A patch of protein that mixes charges, aromatic rings and exposed backbone poses an awkward chemical problem. A binder has to cover the greasy parts while compensating the polar groups for the water they lose. We meet such a patch on a YdhG-like domain-containing protein from the Terrabacteria group, and our binder is an antibody Fv.

Here is the target: MATSNIDDYIAAQAESLQPVLQKIRQTIRAAAPDATEKISYGMPTFWQGTNLIHFAAFKNHIGIYPGGRAPAVFADRLKNYKTSKGTIQLPFDQPIDYQLISDIVVWRLAQQTTGGYSA

And here is the starting antibody: VH: QVQLQESGPGLVKPSQTLSLTCTVSAYSVSSEVSWNWIRQHPGKGLEWIGYIWLRGNTYYNPSLKSRVTISRDTSKNQFSLKLSSVTAADTAVYYCAREGEDTLTLSWGQGTTLTVSS VL: DIQMTQSPSSLSASVGDRVTITCRASQNVIGDLAWYQQKPGKVPKPLIYSASNLQSGVPSRFSGSGSGTDFTLTISSLQPEDVATYFCHQDFIDYDTFGAGTKLELK

Structure prediction before any mutation:
Amino acid sequence: MATSNIDDYIAAQAESLQPVLQKIRQTIRAAAPDATEKISYGMPTFWQGTNLIHFAAFKNHIGIYPGGRAPAVFADRLKNYKTSKGTIQLPFDQPIDYQLISDIVVWRLAQQTTGGYSA
Amino acid sequence: QVQLQESGPGLVKPSQTLSLTCTVSAYSVSSEVSWNWIRQHPGKGLEWIGYIWLRGNTYYNPSLKSRVTISRDTSKNQFSLKLSSVTAADTAVYYCAREGEDTLTLSWGQGTTLTVSS
Amino acid sequence: DIQMTQSPSSLSASVGDRVTITCRASQNVIGDLAWYQQKPGKVPKPLIYSASNLQSGVPSRFSGSGSGTDFTLTISSLQPEDVATYFCHQDFIDYDTFGAGTKLELK
């Protein structure tokens, strides 16, 4: 059964990951209270005028797809994470940095009000 | 205004290592965008080779990965491509390209033709 | 890895025609889906970013649409200067991929 919302996506993951995924979801929602939830690219997505941020569970990490070139902007805070120009990998062998996720979302929202690229 | 200029030998013999350099003007190669190499075979389409970005992180086309090295020299404001064990199939126009900060689309250099011939 | 299947590989159209070029990804595209125009003997030039946004300076007759795996570039009324090869491009996480190109010619 294909997932059509974030509830179903999270329910389909290993039980041990579901609390972490719910907390990531709650963190993003708190940072972007006017955003709507959807599934895009097979991943949990928050949308506010454009796709704001995506996240997904992988075997050994959470993938964050923050848009707006956030990996470059936050580079100093990301030096111990695997990153590419559009992705951040948060490995399960360390505590998830929810404040980082929140700060990225807040930055993305501020970026939208000034224009520029949106993913 | 940012300018990108490719330079290289023009002609390389089979089995040698192709070495190309992209010189960047009016913008720092240390900037937090991707620095790309792309090639175009005669009469054909574009093939992305790889990029280097941020703290030297590199990503390569899986079909070329075993033969490709992309590096950056911040003191010369350059980035470079090495492609080992070349054959006639590596004959192409080689472009360097910088990712735009706002739209994330590429700004391209003028290209340099590289011919592999004995 | 992601493959981009672009169709048609070539087409001929008359001035004033509506032209549609498609690009299909082998899996969902995450990141920027862009369209590039390459005129003969010239370097590629960006037209569309994020699937549907017009690059600055590009005529409004160009438009892009689609999401996920299926993307379309449309020229609403073909002009003679639109003769070129058009490429779709995706920049997913670990690597970029171009479509094979669509060569557009005038009838």

Every gain, loss and tie we discuss, like every structure, is a computational estimate rather than a measurement. Numbering runs sequentially along each chain, not by an antibody convention. Each mutant is built on the best design so far, which we call the parent sequence.

We begin with heavy-chain L104→I in CDR-H3 and light-chain D32→E in CDR-L1, and the predicted effect is neutral. One mutation moves a branch point and the other lengthens an acid. Neither this mutant nor the starting antibody can be placed reliably on the target, so we have no contacts to interpret. We keep the starting sequence.

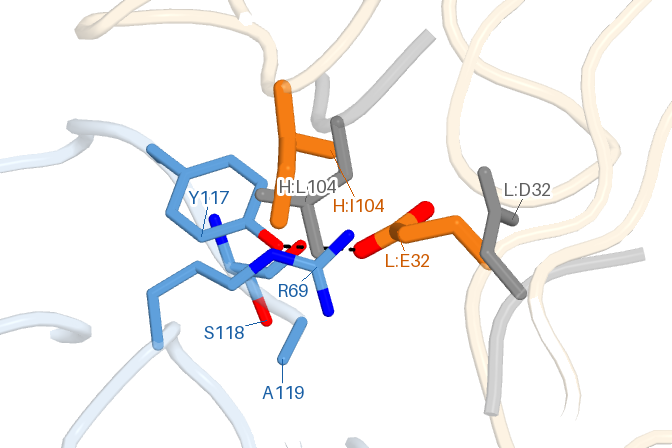
Heavy-chain L104→I and light-chain D32→E, with old side chains in gray, new ones in orange, and target R69, Y117, S118 and A119 in blue. Dashes in these pictures mark polar contacts in a single prediction; only those that persist from model to model count as bonds in the text.

Next, heavy-chain S34→D in CDR-H1 is paired with light-chain D32→F. This mutant comes out behind in the prediction. It adds an acid to one loop and trades an acid for a ring in another, but with the binding geometry still unsettled, we cannot say why it loses.

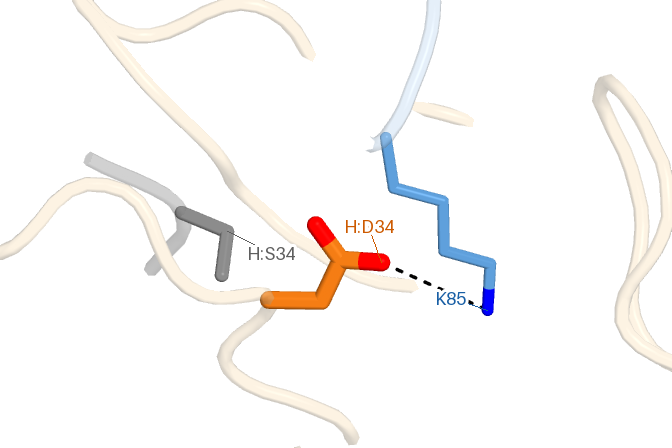
Heavy-chain S34→D, shown with target K85.

Heavy-chain R55→Y in CDR-H2, together with light-chain I93→L in CDR-L3, is predicted to stabilize the complex. Now we have a credible structure to read. The tyrosine hydrogen-bonds to the backbone of target A75 and rests against A75 and K79, while the leucine lies against target Y65. Beside a lysine, a neutral ring plausibly fits better than another positive charge, although either mutation could account for the gain. Both enter the parent sequence.

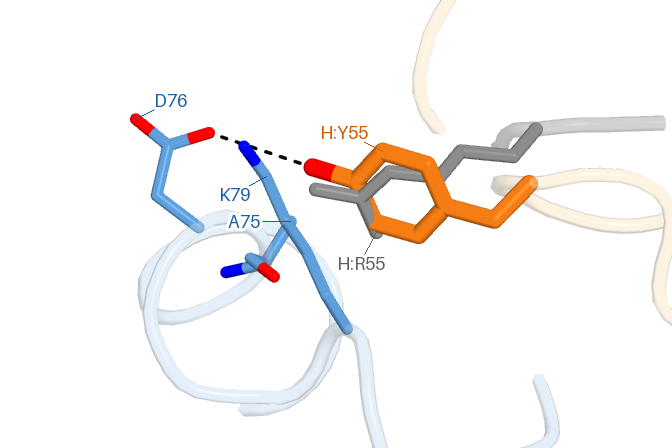
Heavy-chain R55→Y, shown with target A75, D76 and K79.

Heavy-chain L104→V, on its own, is predicted to be harmless but no help. The leucine touches target R69 and Y117, and the shorter valine makes no lasting contact. That packing therefore seems to be worth little, and the parent sequence stands.

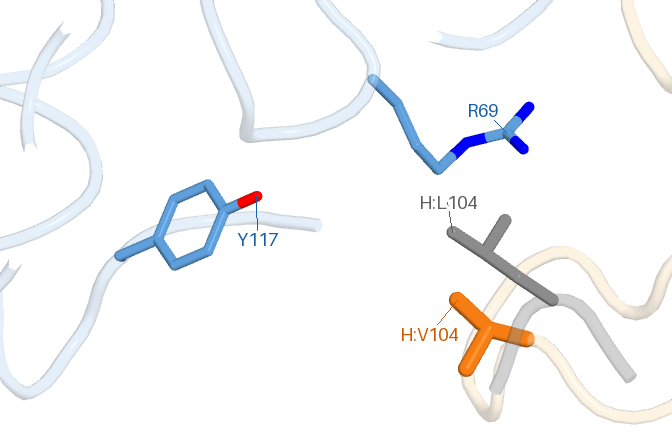
Heavy-chain L104→V, shown with target R69 and Y117.

Now take heavy-chain Y59→E with light-chain I30→V, D32→S and S50→G. The mutant scores below the parent sequence and loses its well-defined placement. Before the change, heavy-chain Y59 lies over target T83 and S84 and hydrogen-bonds to the T83 backbone. Light-chain I30 meets target Y41, while light-chain D32 and S50 only graze target Y117. Replacing a well-seated ring with a carboxylate is a reasonable suspect, but we cannot separate it from the rest.

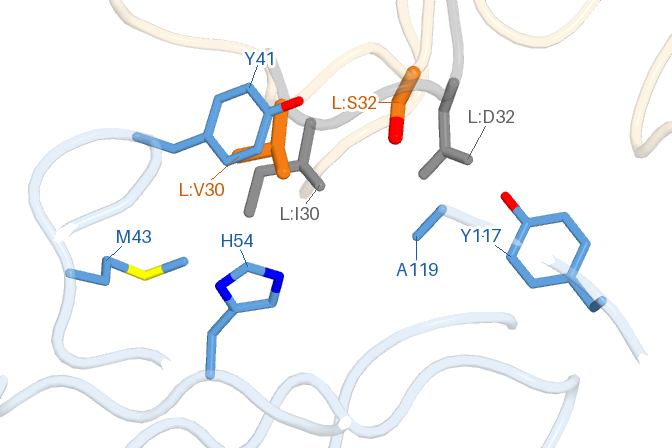
Light-chain I30→V and D32→S, laid onto the parent's pose, with target Y41, M43, H54, Y117 and A119.

For heavy-chain Y55→F with light-chain D94→Y, the predicted effect is strongly negative. Phenylalanine lacks the hydroxyl that reaches the backbone of target A75, and a bulky ring replaces the small acid that hydrogen-bonds to target T87. Either polar contact may matter, though the mutant's structure is too uncertain to tell us which.

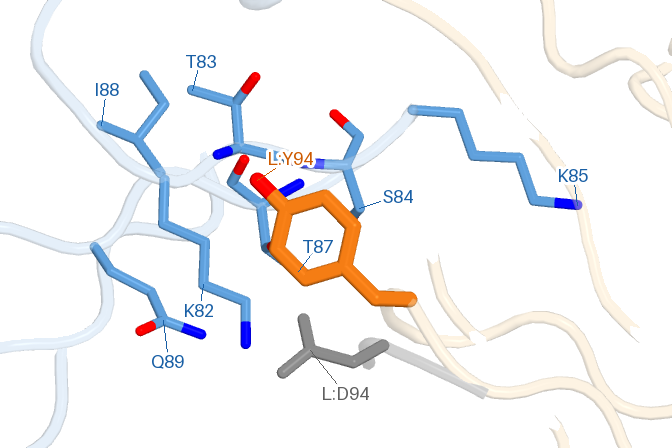
Light-chain D94→Y, laid onto the parent's pose, with target residues K82 through Q89.

The next mutant combines heavy-chain E32→R and L104→Q with light-chain F92→Y and D96→E, and it comes out far ahead in the prediction. At heavy-chain 32, the glutamate offers only a main-chain hydrogen bond to target R69. Arginine keeps that bond, lies along target A72 and A75, hydrogen-bonds to the A72 backbone and forms a salt bridge with D76. Reversing the charge appears to suit this acidic spot on the helix.

Meanwhile, heavy-chain Q104 retains the packing against target R69 and Y117 and adds a hydrogen bond to Y117. Where light-chain F92 merely brushes target M43, tyrosine settles against target Y41 and H54 and hydrogen-bonds to the histidine. Light-chain E96 preserves the salt bridge to target K85, and the backbone of light-chain V29 gains a hydrogen bond to target Y41. The credit belongs to the set, and all four mutations are carried forward.

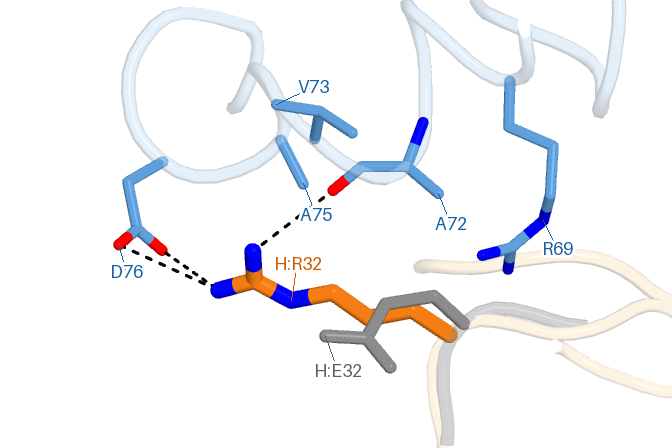
Heavy-chain E32→R, shown with target R69, A72, V73, A75 and D76.

Heavy-chain R32→G is predicted to destabilize the complex severely. Glycine gives up the salt bridge to target D76 and the hydrogen bonds, leaving only a faint touch on A72. Farther away, heavy-chain W53 loses hydrogen bonds to target T83 and S84, and a new salt bridge from heavy-chain E99 to target K85 does not rescue the mutant. This single mutation argues that the arginine matters, perhaps partly by holding neighboring loops in position.

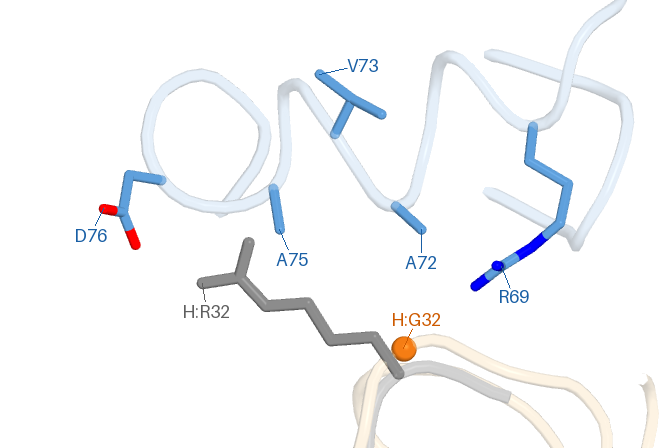
Heavy-chain R32→G, shown with target R69, A72, V73, A75 and D76.

With heavy-chain S34→L, L54→F and Y55→S, plus light-chain D91→P, the antibody scores far below the parent sequence, and its placement becomes unreliable. Proline removes the acid that pairs with target K85 and also constrains the loop backbone. Serine removes the ring that lies against target K79. The other two mutations add bulk where there is only glancing contact with target K85 and A75. Any of these could contribute.

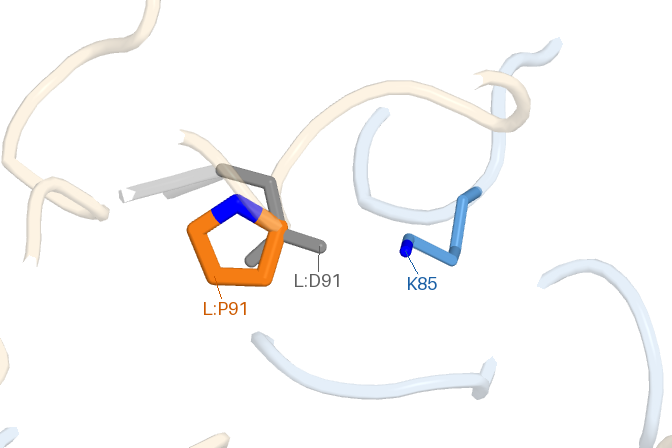
Light-chain D91→P, shown with target K85.

Heavy-chain Y51→V arrives with light-chain N28→S, Y92→I and E96→Q, and the combination is predicted to be very harmful. Target K85 loses both the packing and hydrogen bond from heavy-chain Y51 and the salt bridge from light-chain E96. Isoleucine at light-chain 92 no longer holds target Y41 or H54. Light-chain S28 still touches target Y41, but without the earlier main-chain hydrogen bond, and light-chain I2 and Q27 come away from that ring. Two regions suffer at once, which may explain the size of the loss.

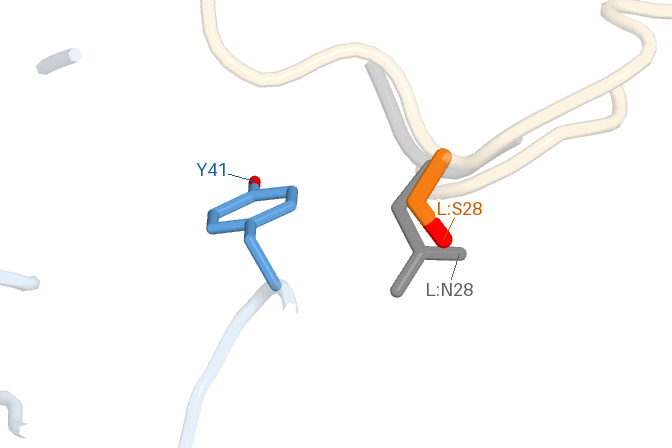
Light-chain N28→S with target Y41, the old binder laid onto the new pose.

Consider heavy-chain E99→S with light-chain Q27→I, D32→E and Y49→S. The predicted effect is negative. Light-chain positions 32 and 49 have no stable target contact before or after, and position 27 rests on target Y41 either way. The clearest change is at target R69, which loses its salt bridge with heavy-chain E99 and its packing with heavy-chain Q104. The missing charge pair is a likely cause, although light-chain I2 also slips off target Y41.

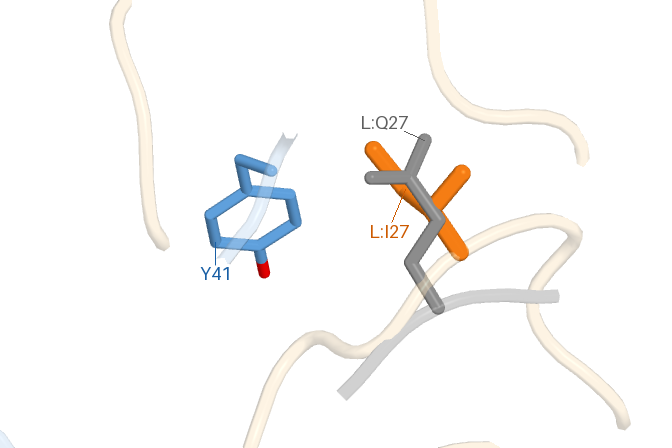
Light-chain Q27→I, shown with target Y41.

Light-chain D94→L comes out behind in the prediction. Aspartate hydrogen-bonds to target S84 and T87, whereas leucine, similar in shape but nonpolar, can only lean on T87. Filling the space is apparently not enough beside these polar residues, so the aspartate stays.

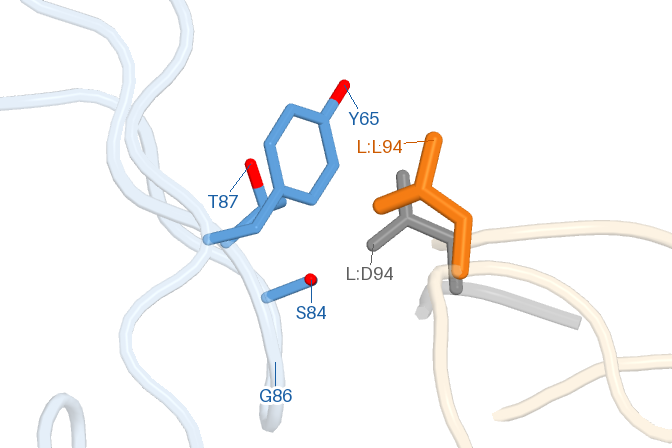
Light-chain D94→L, shown with target Y65, S84, G86 and T87.

Light-chain I30→G is predicted to be helpful. The local contacts do not explain it, since isoleucine sits against target N51 and glycine scarcely reaches target T50. Across the interface, however, heavy-chain S34 now meets target K85, heavy-chain L54 meets target A75, and heavy-chain W53 hydrogen-bonds to the backbone of target T83. Heavy-chain R32 lets go of target R69 and A72 but keeps its salt bridge. Perhaps a smaller, more flexible residue lets the whole antibody settle differently. The glycine joins the parent sequence.

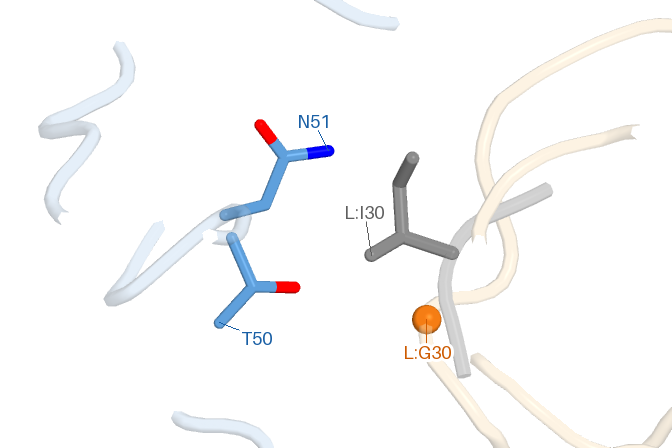
Light-chain I30→G, shown with target T50 and N51.

Heavy-chain Y55→P scores below this new parent sequence. Here the tyrosine hydrogen-bonds to the backbone of target A75 and lies against L78 and K79, and proline keeps none of that. Neighboring CDR-H2 residues rearrange their hydrogen bonds around target T83, seemingly without making up for the lost ring.

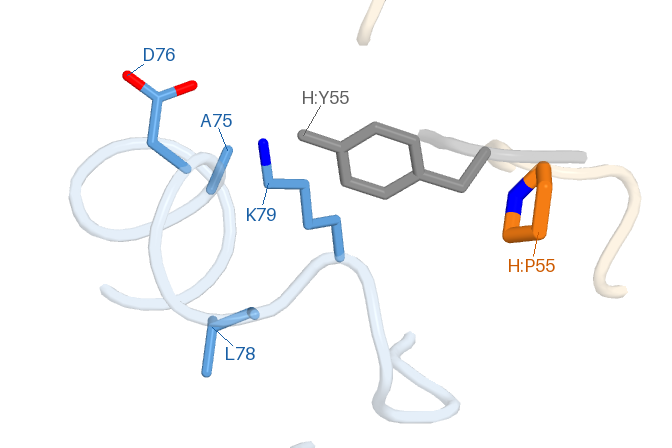
Heavy-chain Y55→P, shown with target A75, D76, L78 and K79.

Heavy-chain R32→V is predicted to destabilize the complex. Valine finds a nonpolar contact with target A72, but gives up the packing on A75 and the salt bridge to D76, and contacts around target T83 shift. Taken with the glycine mutant, this suggests that the position benefits from reach and positive charge.

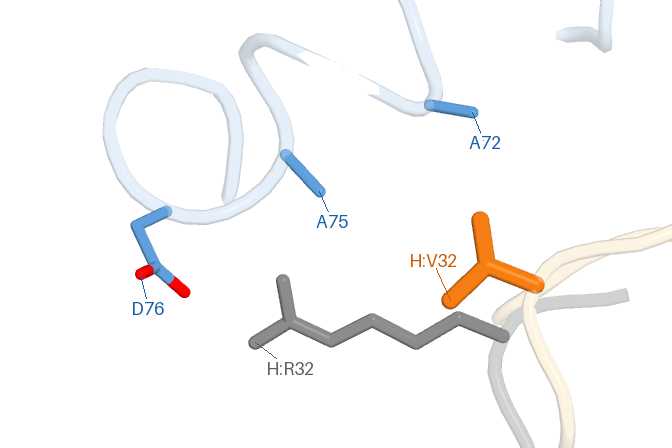
Heavy-chain R32→V, shown with target A72, A75 and D76.

With light-chain L93→V, the mutant comes out far behind in the prediction. Leucine spans target Y41 and Y65, while valine, one carbon smaller and branched nearer the backbone, reaches only Y65. Heavy-chain R32 recovers its earlier contacts, but heavy-chain S34 and N57 lose their packing on target K85 and K82, respectively. Bridging the two tyrosines may help set the angle of the whole antibody, and the leucine stays.

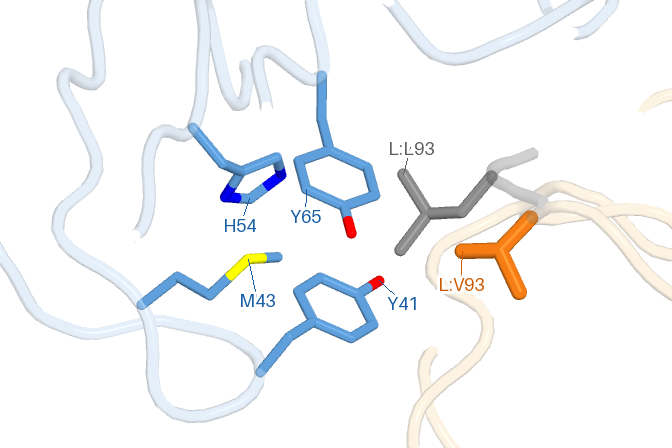
Light-chain L93→V, shown with target Y41, M43, H54 and Y65.

The best design overall therefore carries heavy-chain E32→R, R55→Y and L104→Q, with light-chain I30→G, F92→Y, I93→L and D96→E. It scores far above the start, and its interface is predicted with confidence.

Its sequence is: VH: QVQLQESGPGLVKPSQTLSLTCTVSAYSVSSRVSWNWIRQHPGKGLEWIGYIWLYGNTYYNPSLKSRVTISRDTSKNQFSLKLSSVTAADTAVYYCAREGEDTQTLSWGQGTTLTVSS VL: DIQMTQSPSSLSASVGDRVTITCRASQNVGGDLAWYQQKPGKVPKPLIYSASNLQSGVPSRFSGSGSGTDFTLTISSLQPEDVATYFCHQDYLDYETFGAGTKLELK

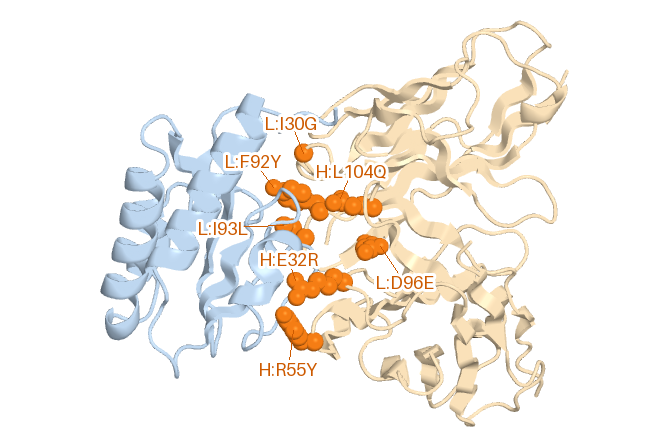
The whole final complex, with the target in pale blue, the antibody in pale orange, and side chains that differ from the start as orange spheres.

So what does this target want from a binder? The predictions favor acids around target R69 and K85, supplied by heavy-chain E99 and light-chain D32, D91 and E96, although no single mutation tests those acids individually. Opposite target D76, they favor a long, positive side chain, arginine at heavy-chain 32.

Around those charges, they favor rings that both pack and hydrogen-bond. Heavy-chain Y51, W53 and Y59 cover the target loop from K82 to K85, heavy-chain Y55 sits by target A75 and K79, and light-chain Y92 engages target Y41 and H54. Light-chain 93 does best with leucine, long enough to span target Y41 and Y65, and light-chain 94 with a small hydrogen-bonding partner for target T87. Glycine is preferred to isoleucine at light-chain 30, while heavy-chain 104 appears tolerant.

The predictions count against stripping out the charge partners, replacing the contacting tyrosines, shortening the bridging leucine, or putting a greasy side chain where the target offers a hydrogen bond.